# Swapping residues in an antibody Fv against initiation factor IF-1

The target is IF-1 from Streptococcus thermophilus, a small protein that helps initiate bacterial translation. The site spans several strands and adjoining loops, with hydrophobic side chains lying among acidic and polar ones.

Target sequence: MAKEDVIEIEGKVVETMPNAMFTVELENGHQILATVSGKIRKNYIRILVGDRVTVEMSPYDLTRGRITYRFK

Starting Fv: VH: EVQLVESGGGLVQPGGSLRLSCAASGFTFSKAEMNWVRQAPGKGLEWVGQIWYKKSGGTTHYAESVKGRFTISRDDSKNSLYLQMNSLKTEDTAVYYCARLDLLGSTESYWGQGTTVTVSS VL: DIVMTQTPLSLSVTPGQPASISCKSSQSLLAIDGKTFLNWVLQKPGQSPQRLIYEASNRASGVPDRFSGSGSGTDFTLKISRVEAEDVGVYYCMQSKGLPTFGQGTKLEIK

Structure prediction before any mutation:
């Protein structure tokens, strides 16, 4: 149910921020503030500027997201 | 020039169905979240629903007043947005606008001219 | 749903005088990145809606300087410094942080 509501957006990390937060630029030019998912943390995946990522967003708050995947 | 052109409005009886179309041009439709907004006679604007683009999962979301009765779809090969309206009620009488509402922060906001739906016995 | 409440719902203004319209949201529209997802939309008589203000205070292309938006968090104001005859219509605030919702509208008339 919650997965059916989420919006998956690809983007590029353009800035790292304190407390494991990131600015991600989406394909349409919009920038959002993102955290990392538990899966990313559990697997010790580092997120760096320039990385392509998938961000999971709620239609109820389009200003924030959660990085769930890092592309190689 | 950006254009959004709605069609398919008309007179329909309560309980009936109607399908609206919106033809888009002048922007990259396949990367745009699209919305339907309606306006009952003499009333304000009411958001009806949205559809996100295929790359984002293509999810749809609806106002509670239409959930379960209305279905939004898109055809990116035709740059077209659709609204299937079923189990229509007199309260659904309105002008229906196709719109891009700038939900993910480009600065692009576009509205069509609307198509009129009248639900009456 | 984020509820948007406008006041007043109707406003009669002498040409050349200022006008002010208030909009309140049921939750903050301020994003952590500093953006505010509040828009002002004008529907002139017989026309489709058109955006006046985005991100609370930015004028859309072609919107005269006499229109200004301000506000923070949950309280927003649209001001017209000198109302002109062409400003007649219904003004809506709309939030775009979540599923879009509109205020009830404020009808502006010239008296």
């Amino acid at each position: 149910m919650a997965k059916e509501d989420v919006i998956e957006i690809e983007g590029k990390v353009v800035e790292t921020m304190p407390n494991a937060m990131f600015t991600v630029e989406l394909e349409n030019g919009h920038q959002i503030l993102a955290t990392v998912s538990g899966k990313i943390r559990k697997n010790y995946i580092r997120i760096l500027v320039g990385d392509r990522v998938t961000v999971e967003m709620s239609p109820y708050d389009l200003t924030r997201g959660r990085i769930t995947y890092r592309f190689k | 020039e950006v254009q959004l052109v709605e069609s398919g409005g008309g007179l329909v009886q309560p309980g009936g169905s109607l399908r609206l179309s919106c033809a888009a041009s002048g922007f990259t439709f396949s990367k745009a979240e699209m919305n339907w907004v309606r306006q009952a006679p003499g009333k304000g604007l009411e958001w009806v629903g949205q559809i996100w683009y295929k790359k984002s999962g293509g999810t749809t979301h609806y106002a509670e007043s239409v959930k379960g009765r209305f279905t939004i779809s898109r055809d990116d090969s035709k740059n077209s947005l659709y609204l299937q309206m079923n189990s229509l009620k007199t309260e659904d009488t309105a002008v229906y606008y196709c719109a891009r509402l700038d939900l993910l922060g480009s600065t692009e906001s576009y509205w069509g001219q609307g198509t009129t739906v009248t639900v009456s016995s | 749903d984020i509820v948007m409440t406008q006041t007043p719902l109707s406003l009669s203004v002498t040409p050349g005088q200022p006008a002010s319209i208030s909009c309140k949201s049921s939750q903050s529209l301020l994003a952590i990145d500093g953006k505010t997802f509040l828009n002002w939309v004008l529907q002139k008589p017989g026309q489709s809606p058109q955006r006046l203000i985005y991100e609370a205070s930015n004028r859309a292309s072609g919107v005269p300087d006499r229109f200004s938006g301000s506000g923070s968090g949950t309280d927003f104001t649209l001001k017209i410094s000198r109302v002109e005859a062409e400003d007649v219509g219904v003004y809506y605030c709309m939030q775009s942080k979540g599923l879009p919702t509109f205020g009830q509208g404020t009808k502006l008339e010239i008296k």

Every structure and binding verdict here comes from computation, with nothing measured. Binder residues are marked HC (heavy chain) or LC (light chain), and unmarked residues belong to the target. Numbering runs sequentially along each chain rather than following an antibody scheme. Each mutant is built on, and compared with, the best design so far, called the template.

## 1. HC E108N, LC G98S

The predicted interaction with the target benefits from these swaps. LC G98, in CDR-L3, only grazes the P59–D61 loop, whereas serine rests against Y60 and hydrogen-bonds to its backbone. LC I32 also picks up Q31. HC 108 has no lasting contact in either form, so the serine is the likelier contributor, although shedding a negative charge could also suit this acidic site. This mutant becomes the template.

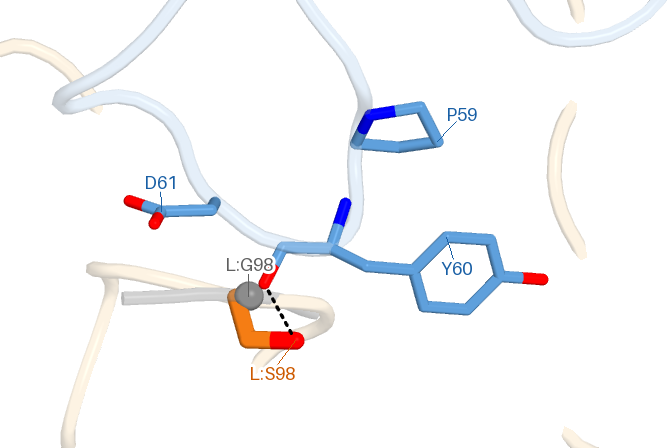
LC G98S beside P59, Y60 and D61, with the old residue gray, the new one orange and the target's residues blue. Dashes in these pictures mark polar contacts in a single prediction; the description keeps to bonds found in a majority of the models.

## 2. HC K55S, HC L104K, LC L99P

If these swaps are made, binding is likely to be much poorer. HC L104, in CDR-H3, lies against M57 and L62, but lysine sits by G29 and H30 instead, plausibly because burying its charge is costly. Proline, which has no backbone NH, loses the main-chain hydrogen bond between LC 99 and P59. HC 55 stays peripheral.

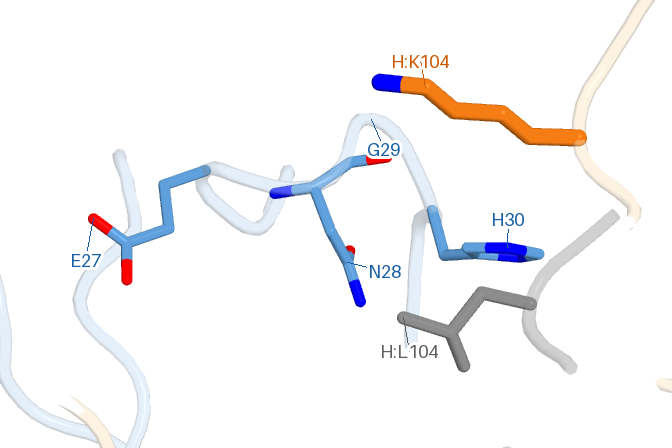
HC L104K near E27, N28, G29 and H30, with the old binder overlaid on the new pose.

## 3. HC Q50V, HC W52I, LC K97N

Given these swaps, the model expects diminished binding. HC V50 loses a faint touch on P59, while HC I52 keeps I7 and adds I9. LC N97 retains the backbone bond to L62 but no longer leans on T63. The binder also shifts, giving up hydrogen bonds from CDR-H2 to V6 and E8, which may outweigh a new salt bridge between HC K67 and D5.

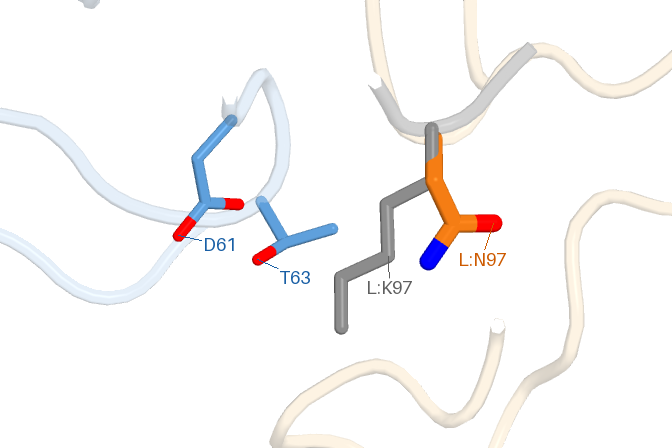
LC K97N with target D61 and T63.

## 4. HC L103F, HC S106K, LC D33N

Predicted status of this mutant: affinity diminished versus the template. LC D33 hydrogen-bonds to the backbone of Q31, while asparagine lies against T63 instead. The larger HC F103 finds no stable partner, and HC K106 merely skims N28 and G29. The binder settles differently, losing the backbone bonds from HC S56 to E8 and from HC L104 to N28.

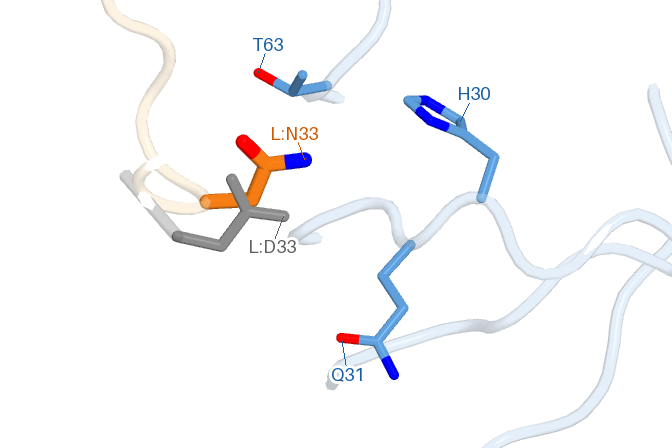
LC D33N near H30, Q31 and T63, with the old binder overlaid on the new pose.

## 5. HC Y53R, LC S98T

This mutant's computed affinity is far lower than the template's. HC R53 gains a salt bridge with E27, but LC T98, though still against Y60, loses the hydrogen bond to its backbone. Threonine's extra methyl may disturb the hydroxyl's placement. The bonds from HC T59 to V6 and HC H61 to D5 vanish too, so either swap could be responsible.

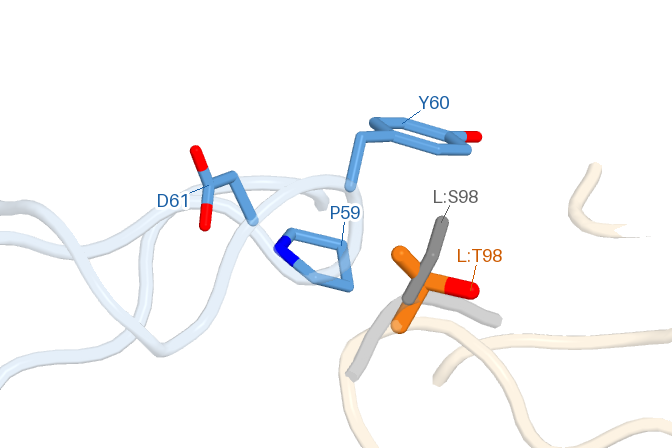
LC S98T beside target P59, Y60 and D61.

## 6. HC L104F, LC T36S, LC S96T

The modelled interaction benefits from this trio. Phenylalanine at HC 104 gives up the backbone bond to N28 but keeps M57 and L62 and extends to L26 and H30. A broad nonpolar ring seems to fill this patch better than leucine. LC 36 stays off the target and LC 96 still just brushes L62, though indirect effects cannot be excluded. All three swaps enter the template.

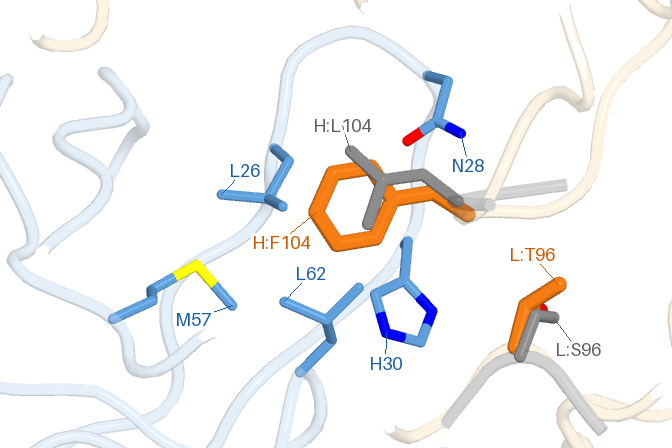
HC L104F and LC S96T with target L26, N28, H30, M57 and L62.

## 7. HC S56T, LC L30V, LC K97V, LC S98K

If these four swaps are made, binding is expected to be far poorer. HC T56 and LC V97 preserve their main-chain bonds to E8 and L62, and LC V30 loses only a marginal contact with T63. LC K98 drops the hydrogen bond to Y60, again suggesting that serine fits this spot. Bonds to the backbones of D5 and Q31 also disappear.

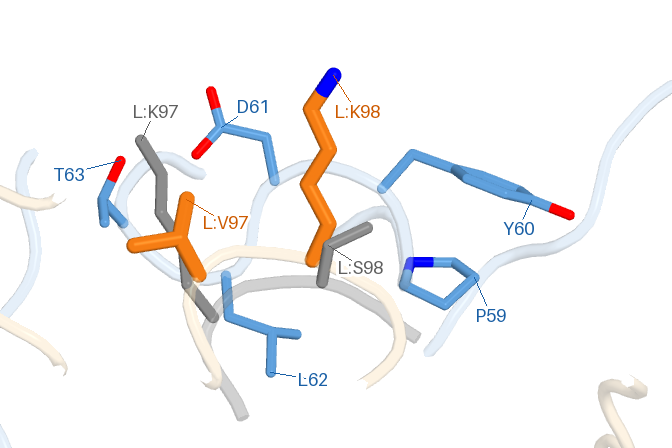
LC K97V and LC S98K along the target stretch from P59 to T63.

## 8. HC E33K, HC L103V

Given this pair, the model expects sharply diminished binding. The shorter valine at HC 103 no longer reaches L62. HC H61 lets go of I7 and its bond to D5, and HC F104 leaves M57. HC 33 has no stable target contact with either charge, so any harm from the reversal is presumably indirect, perhaps through the arrangement of neighboring loops.

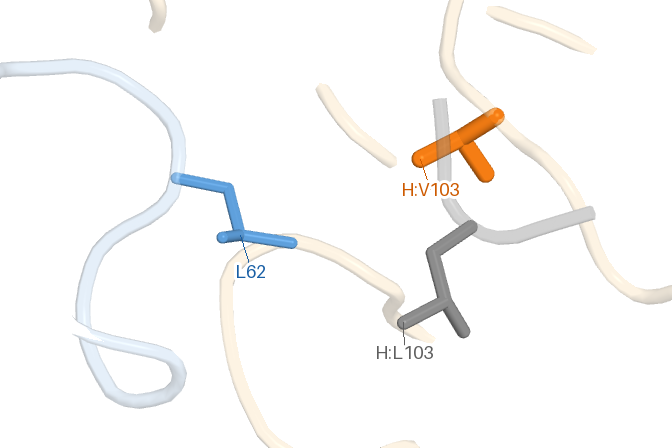
HC L103V with target L62.

## 9. HC F104K, LC A31S

Status of this pair: predicted affinity falls below the template's. Lysine at HC 104 abandons L26, M57 and L62 for N28, G29 and H30, and a new backbone bond to H30 apparently fails to repay the lost hydrophobic contact. LC 31 touches T63 as either alanine or serine, making the lysine the main suspect.

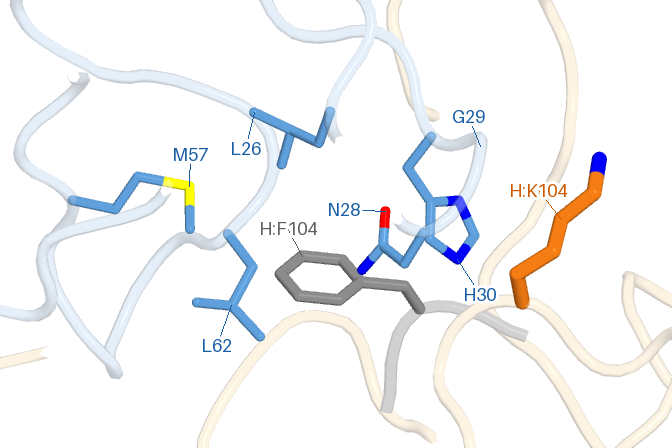
HC F104K among target L26, N28, G29, H30, M57 and L62.

## 10. LC F37I, LC L99F

This mutant's modelled affinity is much lower than the template's. The ring of LC F37 spans H30, L62 and T63, whereas isoleucine hardly reaches T63. LC F99 still covers P59 and Y60 but lacks the backbone bond to P59, and neighboring LC S98 loses its bond to Y60. Staying hydrophobic is evidently not enough, and shape probably matters too.

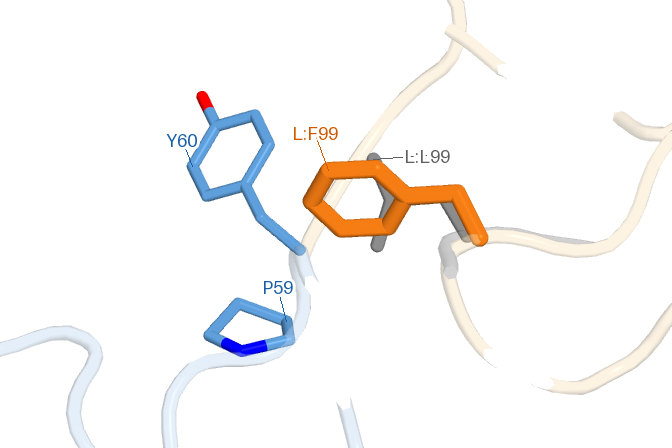
LC L99F beside target P59 and Y60.

## 11. HC Y53R, HC T59Y, HC F104M, LC L30E

The predicted interaction suffers with these swaps. HC M104 reaches I9, L26 and M57 and recovers the backbone bond to N28, but leaves H30 and L62, perhaps because a slim chain covers the patch less fully than a ring. HC 59 moves from D5 to V6, and HC H61 loses its bond to D5. HC R53 finds no lasting partner, and LC E30 remains marginal.

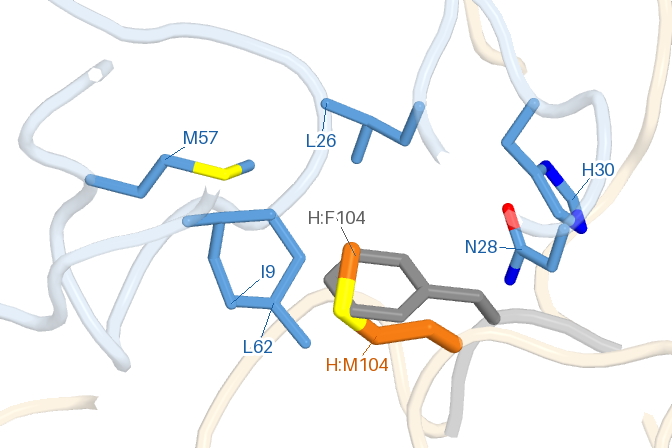
HC F104M with target I9, L26, N28, H30, M57 and L62.

## 12. HC K55R, LC L30V, LC F37G

If these swaps are made, binding is predicted to be much poorer. HC R55 keeps the salt bridge to E10 and adds E27. However, glycine at LC 37 erases the ring's contacts with H30, L62 and T63, LC V30 slips off T63, and HC F104 loses L62. Extra charge pairing appears to be a poor trade for that packing.

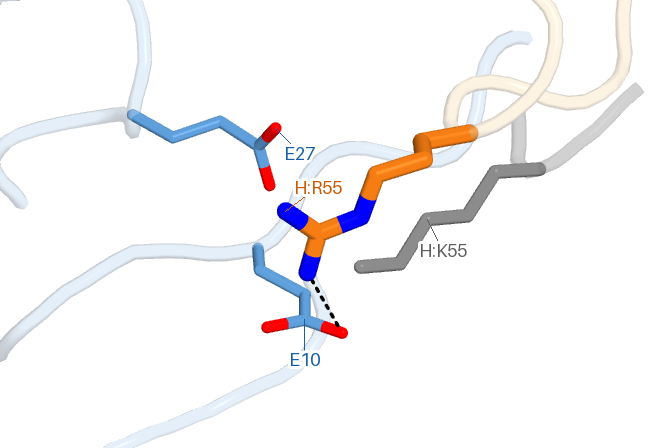
HC K55R with target E10 and E27.

## 13. HC T59V, HC L103V, HC S106Y, LC E55R

Given this set, the model expects improved binding. Replacing the hydroxyl of HC T59 with a methyl moves its contact from D5 to nonpolar V6 and I7. HC Y106 lies across N28, G29 and H30, where serine has no stable contact. LC 55 stays off the target, and HC K55 loses its salt bridge to E10. HC V103 keeps L62 this time, so valine need not cause the loss seen in mutant 8. The added packing plausibly explains the gain, and all four swaps join the template.

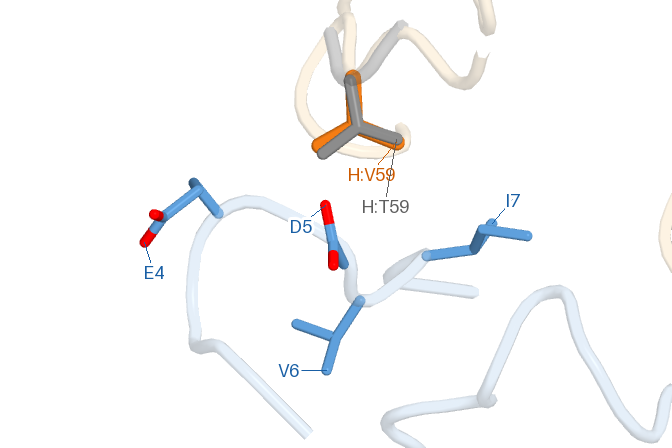
HC T59V beside target E4, D5, V6 and I7.

## 14. HC F104Y, LC I32Y, LC K97Y

Predicted status of this mutant: affinity greatly diminished versus the template. HC Y104 holds H30 and L62 but loses I9, L26 and M57, suggesting that its hydroxyl is unwelcome among them. LC Y32 adds target L33 and LC Y97 hydrogen-bonds to D61, yet LC F37 leaves L62 and LC S98 loses its bond to Y60.

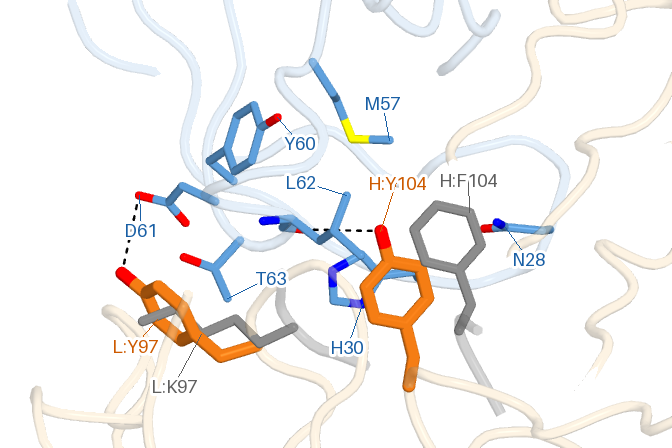
HC F104Y and LC K97Y with target N28, H30, M57 and Y60 through T63.

## 15. HC V59L, HC F104H

This mutant's computed affinity is far lower than the template's. HC H104 hydrogen-bonds to the backbone of L62 but, like tyrosine, gives up I9, L26 and M57, again pointing to a poor fit for polar rings. HC L59 keeps I7 while losing V6, and the bond from LC S98 to Y60 disappears.

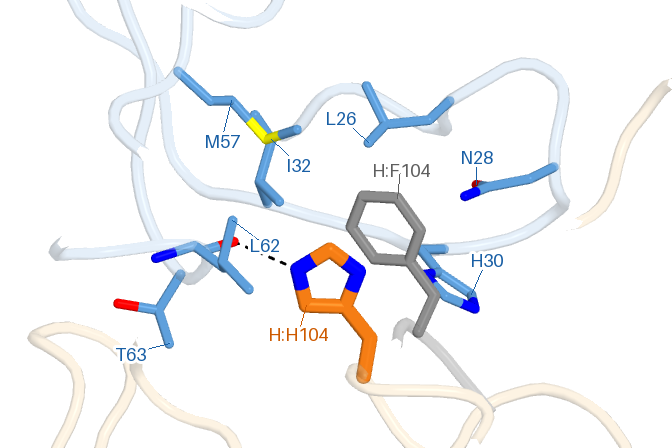
HC F104H among target L26, N28, H30, I32, M57, L62 and T63.

## What IF-1 wants from a binder

The best design is mutant 13, predicted to bind far better than the starting Fv, with a confidently modelled interface. It carries HC T59V, HC L103V, HC L104F, HC S106Y and HC E108N, plus LC T36S, LC E55R, LC S96T and LC G98S.

Final Fv: VH: EVQLVESGGGLVQPGGSLRLSCAASGFTFSKAEMNWVRQAPGKGLEWVGQIWYKKSGGVTHYAESVKGRFTISRDDSKNSLYLQMNSLKTEDTAVYYCARLDVFGYTNSYWGQGTTVTVSS VL: DIVMTQTPLSLSVTPGQPASISCKSSQSLLAIDGKSFLNWVLQKPGQSPQRLIYRASNRASGVPDRFSGSGSGTDFTLKISRVEAEDVGVYYCMQTKSLPTFGQGTKLEIK

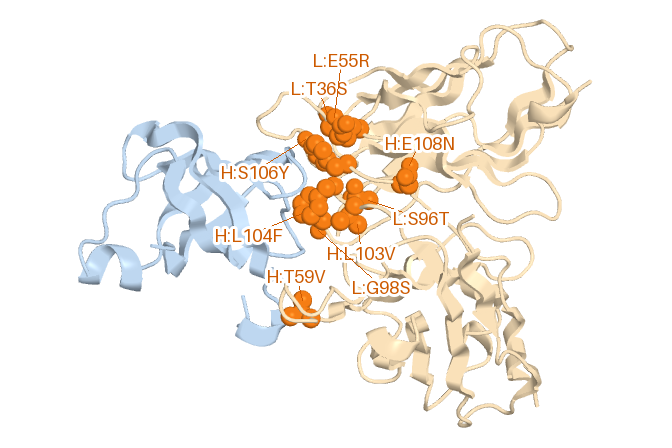
The whole final complex, with the target pale blue, the binder pale orange and side chains that differ from the start as orange spheres.

No swap is tested alone, so these preferences are inferences. At the center, the predictions favor nonpolar rings: HC F104 against I9, L26, H30, M57 and L62, and LC F37 against H30, L62 and T63. Around them, they favor a compact hydrophobe at HC 59, a tyrosine at HC 106 and a small hydroxyl-bearing serine at LC 98. Hydrogen bonds to the target's backbone complete the interface, with HC S56 and HC H61 holding E8 and D5, and LC 97–99 holding the P59–L62 loop.

The predictions disfavor charged or polar side chains at HC 104, shrinking LC 37, enlarging LC S98 and putting proline or phenylalanine at LC 99. They also favor preserving close packing and backbone bonds over adding salt bridges at the acidic rim.